Q: What is the target, and how does the starting design sit on it?

A: The target is a bacterial phosphoribosylglycinamide formyltransferase, and the binder is a 66-residue miniprotein. All structures and binding effects here are predicted from modelled interfaces, not measured. The starting design has no reliably placed position on the target.

Q: The sequences are as follows.

Target: MKRPFSSEKSRNAIWAGSASSLSDSGTPHIPAAHPRGPVRVGVLVSGNGSNLQSIIDHSEQGKIHASVVCVISNREDAHALERARRHGIPAIHVDHRSYPDRFSFDAAVVQILRDHQVELVALAGFNRIVSRVMLDAFPTAILNIHPALLPAFPGNHAQRQALHHGAKIAGCTVHFVDSGTDTGPIIAQAAVPVLDTDTEDTLSRRILAEEHKVYPAVIQLYAEGKLRVEGRRVFVEGGSEAVSSYLENPPLESVRSIPATIPSSQNPGNPSEERQG

Starting binder: MRFYARFLFFSDDEVEQLMAAAENEQQRQEVINLLQQYDQSGNGDFNFDQEDFQDLIEELPREFAQ

This is the structural model for those sequences.
């Protein structure tokens, strides 16, 4: 296991937590990368926590300039808590049933996050809707990941929805969480093919593999200060380079590569063989 | 008749149960907002089961009583 840049002693940067980085237009502005040390991430989970595990692994391998400093679950039996303990990360159960409402529950969660100097909150399978208490404490500093190419297939069982609808392309979305009635501003999406042989399980695993890459990458962009929010748009510094490839499913290149016949003859088309799409 | 946006996280029966907690238009709109937020929440790494739903059903009226 490799420790990223541990010789560079981090200065405590509250920079991402300053909350007052809004532009004059009222558009939230993500502060530039803080130079003092890894962004301190708090993760909220209710279940298995495979995205939590990916974030932890990327941090420990030095692939992202962020560190998971606490893991909070409303479910005592969440496997994610065991994942955190195995890595020596504070694993904290906060029983939502011990609180009269979401606001008092969120206040307790916010206090724990603050006690660990969390700067960025990542929702990684959290089954509660955060209230304004959380949103006010972490303005433009709460991330979520959804297993669909939002706005398509919102809600429960997104992979099942994609299969039932006959979608040919699915994927995942990382977005900010805000108080709106729509998805918060989208930061990044990864697309995958839906194969004719897919089940909900095989599609879900294919999407999850991309989630495990995209979520840590977005956390890295946040840590580098490369995200700027204007209304519903998130602009990524250095992220607008020309795309060198695209996803097409089913593969159609063999169809486009058949030469047009100049004579008006009834030539049979050439059979396409073994083209990969 | 008001046509609710289709809500995709909860079944129609679950939506009716949650809406029953609302006693006025402000509370009704708050339930609608909550239903829309659940539609955005995703279900990749978590299970939302019947116990989670019962907790929500019990919690919502207490929030309105404040």
């Amino acid at each position: 296991m490799k420790r990223p840049f541990s010789s560079e002693k981090s200065r405590n940067a509250i920079w991402a937590g300053s909350a007052s980085s809004l532009s004059d237009s009222g558009t939230p502005h993500i502060p530039a990368a803080h130079p003092r040390g890894p962004v301190r991430v708090g993760v909220l989970v209710s279940g298995n926590g495979s995205n939590l595990q990916s974030i932890i692994d990327h941090s420990e391998q030095g692939k992202i300039h962020a560190s998971v400093v606490c893991v909070i679950s409303n479910r005592e039996d969440a496997h994610a808590l065991e994942r955190a303990r195995r890595h020596g990360i504070p694993a904290i159960h906060v029983d939502h049933r011990s609180y009269p409402d979401r606001f008092s529950f969120d206040a307790a969660v916010v206090q724990i996050l603050r006690d660990h100097q969390v700067e960025l909150v990542a929702l990684a399978g959290f089954n509660r809707i955060v209230s304004r208490v959380m949103l006010d404490a972490f303005p433009t500093a709460i991330l979520n990941i959804h297993p669909a190419l939002l706005p398509a297939f919102p809600g429960n069982h997104a992979q099942r929805q994609a299969l039932h609808h006959g979608a040919k392309i699915a994927g995942c979305t990382v977005h900010f969480v805000d108080s709106g009635t729509d998805t918060g501003p989208i930061i990044a999406q990864a697309a995958v093919p839906v194969l004719d042989t897919d089940t909900e399980d095989t599609l879900s695993r294919r999407i999850l593999a991309e989630e495990h890459k995209v979520y840590p990458a977005v956390i890295q962009l946040y840590a580098e200060g490369k995200l700027r929010v204007e209304g519903r748009r998130v602009f990524v510094e250095g992220g607008s380079e020309a795309v060198s490839s695209y996803l097409e499913n089913p593969p159609l290149e063999s169809v486009r590569s058949i030469p047009a016949t100049i004579p008006s003859s009834q030539n049979p088309g050439n059979p396409s063989e073994e083209r990969q799409g | 008749m008001r046509f609710y946006a289709r809500f995709l996280f909860f079944s129609d029966d679950e939506v009716e149960q949650l809406m029953a907690a609302a006693e006025n238009e402000q509370q009704r709109q708050e339930v609608i907002n909550l239903l829309q937020q659940y539609d955005q929440s995703g279900n990749g790494d978590f299970n939302f089961d019947q116990e989670d739903f019962q907790d929500l059903i019990e919690e919502l009226p207490r929030e309105f009583a404040q």

L34A/F48T shrinks hydrophobic residues in the binder's second helix and the loop after it, neither with known contacts. Does it make the association less stable?

A: Yes, association is predicted to become less stable. The binder still finds no dependable position, so contacts cannot explain the loss.

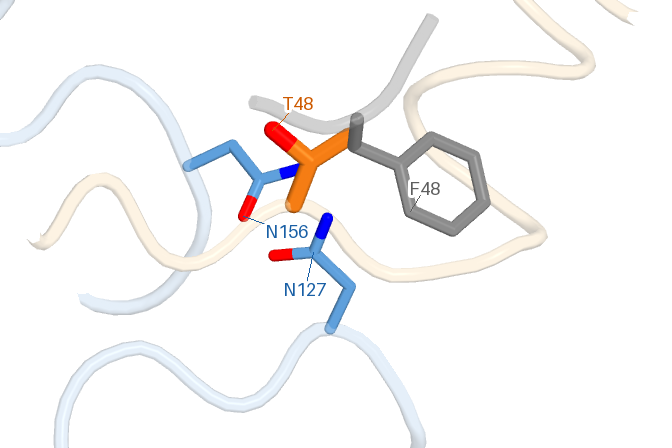
F48T is shown with target Asn127 and Asn156, with the old side chain gray, the new one orange and target residues blue. Here and below, any dashes link polar atoms that lie close in one sampled model; some don't hold up in repeat predictions, and the text doesn't count them.

Q: Back on the starting design, L8I/G44A changes two loop residues with no established partners. Is it likely to be harmful to binding?

A: No, likely neutral, and it is not kept. Binder Ile8 rests against target Pro154, while binder Ala44 grazes target Pro147 and Glu211. These small contacts apparently add little.

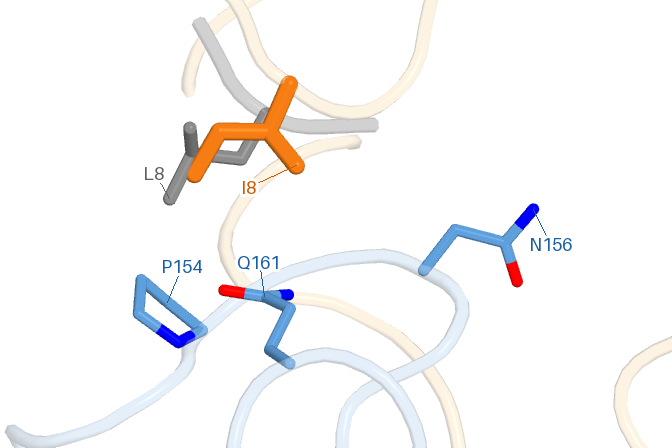
L8I is shown with target Pro154, Asn156 and Gln161.

Q: F9W/D45E enlarges an aromatic and lengthens an acid, again at loop positions without defined contacts. Does it weaken binding?

A: No, predicted binding looks unaffected. The placement remains uncertain, and the starting design stays.

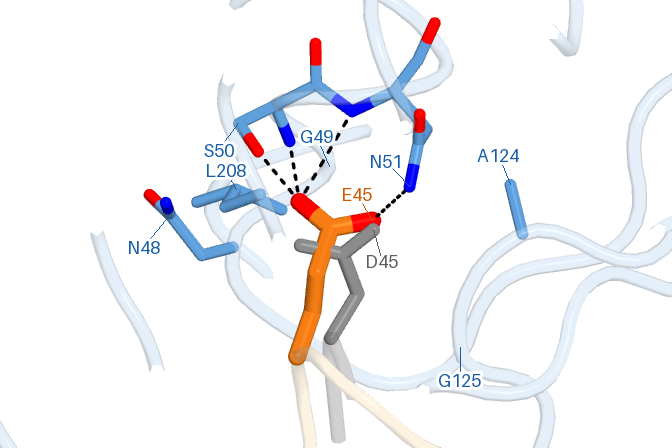
D45E is shown with target Asn48, Gly49, Ser50 and Asn51.

Q: F46L/D52K/E63F removes a loop aromatic and two acids from the third helix, none with a known partner. Is the association less stable?

A: Yes, the modelled association is less stable. With no trustworthy arrangement before or after, the cause is unclear.

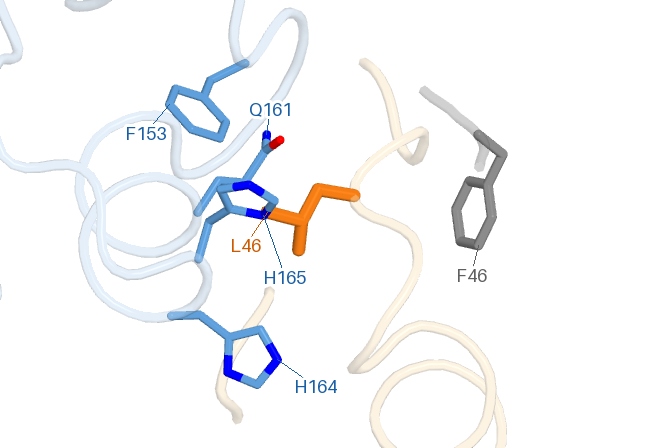
F46L is shown with target Phe153, Gln161, His164 and His165, with the old binder laid onto the new pose.

Q: D45L/D52V turns two acids with no assigned contacts into hydrophobic residues. Is that likely to be harmful?

A: No, likely neutral in the predictions. The binder remains unsettled, so this says little about what either position would need in a formed interface.

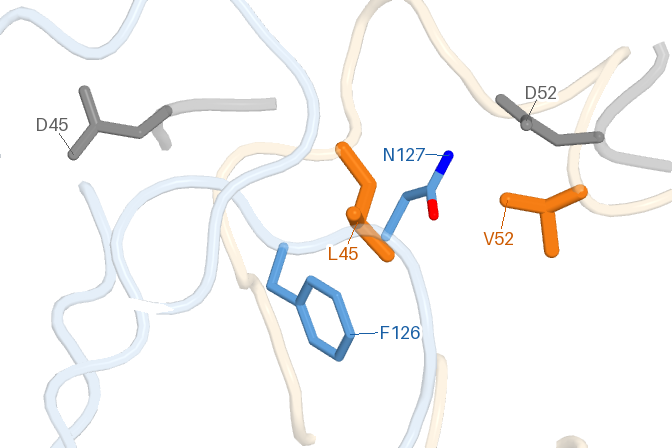
D45L/D52V is shown with target Phe126 and Asn127, with the old binder laid onto the new pose.

Q: G44S/F46Y adds a hydroxyl at each of two loop positions, so far without firm partners. Does it weaken binding?

A: No, it greatly strengthens predicted binding, and this becomes the best design so far. The binder now has a defined position. Its Ser44 hydrogen-bonds to target Asn51 and Glu211. Its Tyr46 lies against target Ser46, Gly47, Gly125 and Asn127, and hydrogen-bonds to Arg75 and Asn127.

Tyrosine keeps a flat ring for packing while offering a polar tip, which plausibly suits this mix of glycines and polar side chains. Both hydroxyls may help fix the loop in place, though their separate shares are unknown.

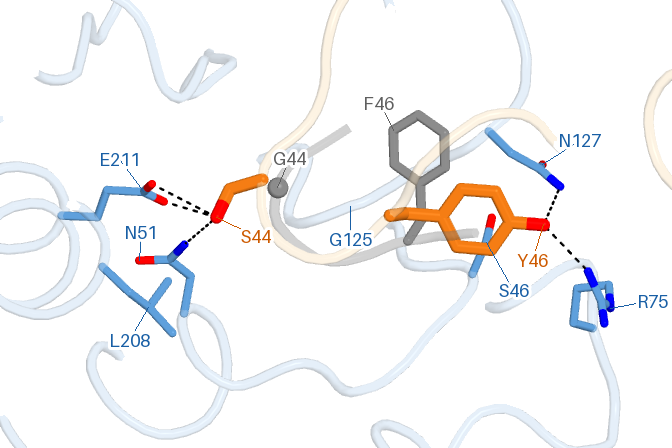
G44S/F46Y is shown with target Ser46, Asn51, Arg75, Gly125, Asn127 and Glu211.

Q: On that design, binder Asn47 touches target Asn156 and His157, bonding to the latter's backbone, and the backbone of binder Phe48 bonds to Asn156. Does N47S/F48H make the association less stable?

A: No, predicted stability is about the same, and the pair is not kept. Binder Ser47 has no persistent partner and His48 only brushes target Asn156. Meanwhile binder Ser44 trades target Asn51 for Gln159, and the backbone of binder Gly42 trades target Asn144 for His146. The loop seems able to compensate by rearranging.

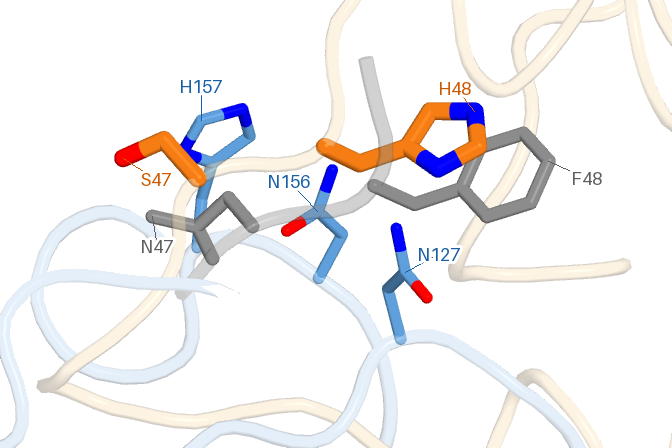
N47S/F48H is shown with target Asn127, Asn156 and His157.

Q: In the third helix, binder Glu51 forms salt bridges with target Arg75 and Arg97. Binder Glu63 touches target Asp101 and holds Arg102 through a salt bridge and a backbone hydrogen bond. Is E51M/E63Q likely to be harmful?

A: Yes, likely very harmful to predicted binding. The binder loses its defined position. Neither methionine nor glutamine is charged, so the probable cause is lost attraction to these arginines, although either substitution could dominate.

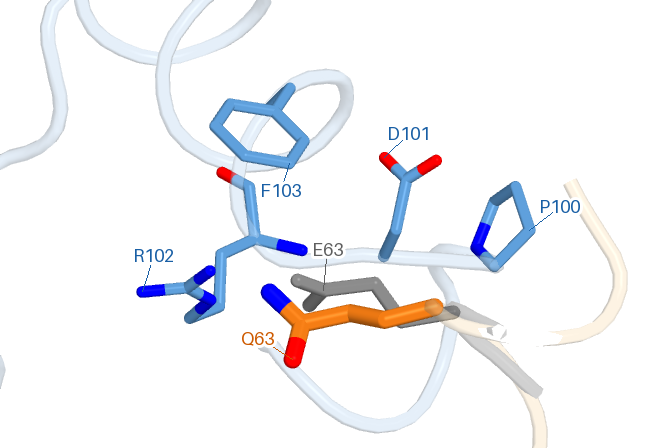
E63Q is shown with target Pro100, Asp101, Arg102 and Phe103, with the variant laid onto the earlier design's pose.

Q: Binder Asp45 hydrogen-bonds to target Ser50 and touches Leu208, binder Tyr46 bonds to target Arg75 and Asn127, and binder Gln66 rests on target Asp101. Does D45S/Y46F/Q66N weaken binding?

A: Yes, predicted binding is far weaker, and the placement becomes unreliable. Phenylalanine cannot make tyrosine's side-chain hydrogen bonds, and serine lacks aspartate's charge and reach. Either could loosen the loop, and a role for the shorter residue 66 cannot be excluded.

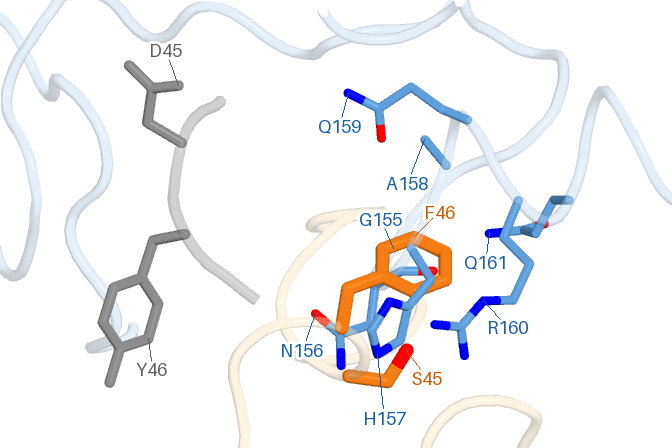
D45S and Y46F are shown with target residues Gly155 through Gln161, with the variant laid onto the earlier design's pose.

Q: Binder Gln40, ending the second helix, touches target Asp182. Binder Asn43, in the loop, touches target Gly125 and bonds to the backbone of Phe126. Does Q40N/N43S make the association less stable?

A: No, association is predicted to become more stable, making this the best design so far. Binder Asn40 bonds to the backbone of target Thr181 and sits against Asp182 and Thr183. Binder Ser43 only skims target Gly125 and Pro147.

Nearby, binder Gly42 switches its backbone bond to target His146, binder Ser44 exchanges target Asn51 for Gln159, and binder Asp45 gains a backbone-to-backbone bond with target Asn48. The shorter side chains may let the loop seat better, but similar shifts accompanied N47S/F48H without benefit, so the explanation is tentative.

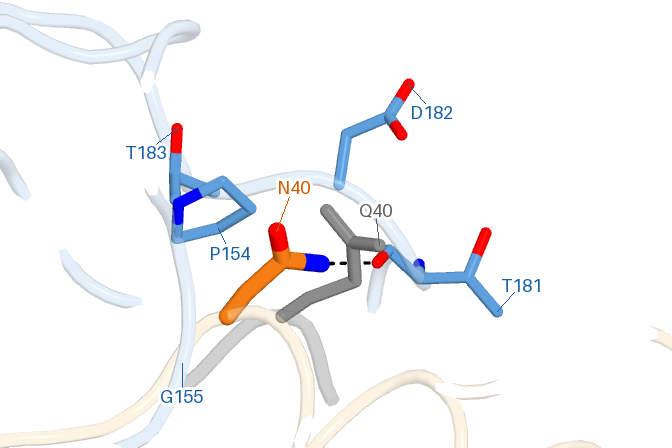
Q40N is shown with target Thr181, Asp182 and Thr183.

Q: In the second helix, binder Leu34 packs against target Ile129, and binder Asp39 makes a backbone-to-backbone bond with target Gly155. Is L34I/D39N likely to be harmful?

A: No, likely neutral for predicted binding, and it is not kept. Binder Asn39 retains the bond, which needs no particular side chain. Binder Ile34 now touches target Arg102, and binder Glu30 gains a salt bridge to it, while binder Glu63 loses its bond to that arginine's backbone. Gains and losses may cancel.

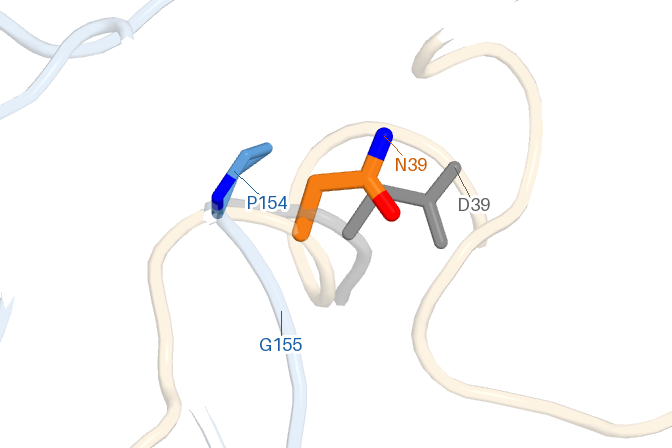
D39N is shown with target Pro154 and Gly155.

Q: Binder Tyr38 also packs against target Ile129. Binder Asp45 now bonds to the backbones and side chains of target Ser50 and Asn51, despite lying near the like-charged Glu211. Does Y38H/D45S weaken binding?

A: Yes, the predicted loss is large, and no dependable placement survives. Acids often sit well against exposed backbone NH groups at a helix start, and Asp45 may play that role here. Histidine is also a smaller, more polar partner for isoleucine, so both substitutions are suspects.

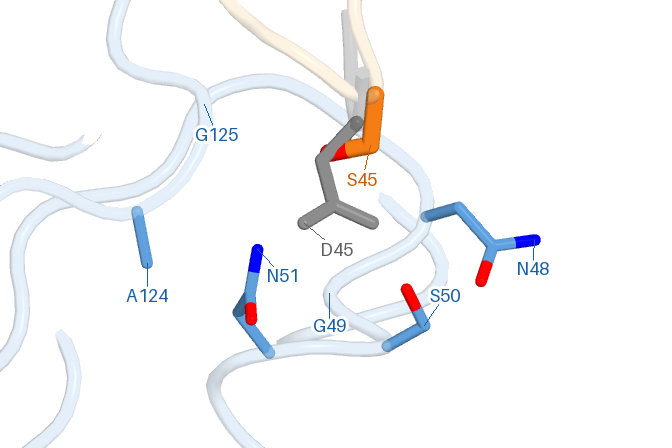
D45S is shown with target Asn48, Gly49, Ser50 and Asn51.

Q: S43L/D45S replaces the lightly touching binder Ser43 along with that same hydrogen-bonded aspartate. Is the association less stable?

A: Yes, the computed association is far less stable. Binder Leu43 makes a backbone bond to target His146, and binder Ser45 bonds to target Glu211 rather than Ser50 and Asn51. Binder Ser44 loses its bonds to target Gln159 and Glu211, and binder Leu34 leaves target Ile129.

Every design containing D45S fares far worse, which suggests the aspartate matters once the loop is seated. It never changes alone, however, and leucine's bulk could contribute here.

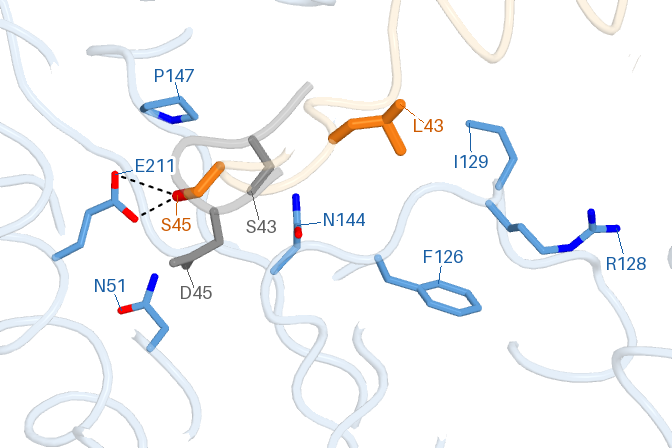
S43L/D45S is shown with target Asn51, Phe126, Asn144, Pro147 and Glu211, with the old binder laid onto the new pose.

Q: Binder Leu8 touches target Pro154, while binder Asp39 and Ser41 both bond to target Gly155 through the backbone. Is L8K/D39N/S41M likely to be harmful?

A: No, likely beneficial to predicted binding, and all three are kept. Binder Lys8 still touches target Pro154 and adds a backbone bond with Asn156. Binder Asn39 keeps its bond. Binder Met41 gives up target Gly155 and spreads across Asn127, Arg128 and Ile129, and binder Phe48 also meets target Asn127. Binder Asn40 loses its contact with target Thr181.

Methionine's flexible, nonpolar chain plausibly covers this patch better than serine can, but no design isolates its effect.

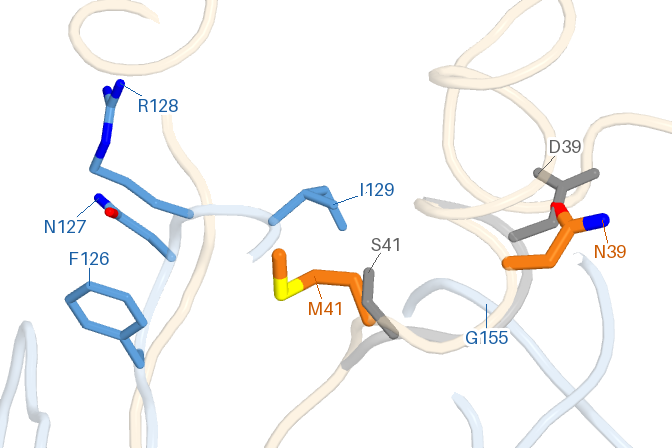
D39N and S41M are shown with target Asn127, Arg128, Ile129 and Gly155.

Q: Which design is best overall?

A: That one, carrying L8K/D39N/Q40N/S41M/N43S/G44S/F46Y. It has a confidently modelled interface and is predicted to bind far better than the start.

Final binder: MRFYARFKFFSDDEVEQLMAAAENEQQRQEVINLLQQYNNMGSSDYNFDQEDFQDLIEELPREFAQ

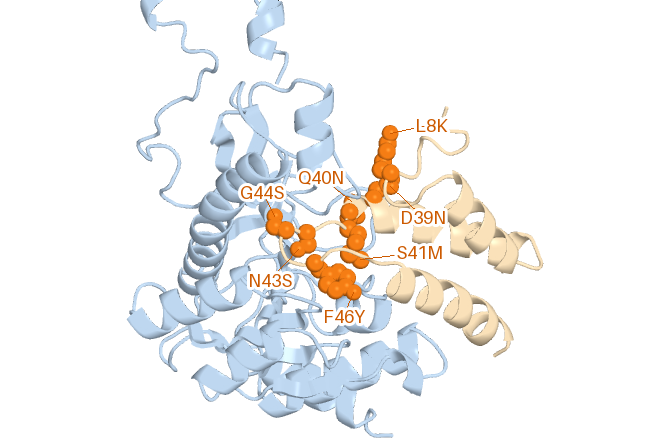
The whole final complex is shown with the target pale blue, the binder pale orange and side chains that differ from the start as orange spheres.

Q: What does this target want from a binder?

A: The predictions favor a polar central loop. Binder Ser44 offers a hydroxyl to target Gln159 and Glu211, binder Asp45 engages target Ser50 and Asn51, and binder Tyr46 combines ring packing with bonds to target Arg75 and Asn127.

Beside it, they favor nonpolar surface from binder Leu34, Tyr38 and Met41 against target Ile129, and short polar side chains at binder positions 40 and 43. They also favor an acidic third helix, with binder Glu51 facing target Arg75 and Arg97, and binder Glu63 facing target Arg102. Binder positions 8, 39, 47 and 48 appear more tolerant.

The changes to avoid are neutralizing those two glutamates together, shortening Asp45 to serine, and probably removing Tyr46's hydroxyl or putting bulk at position 43. Each of these preferences is inferred from combined substitutions.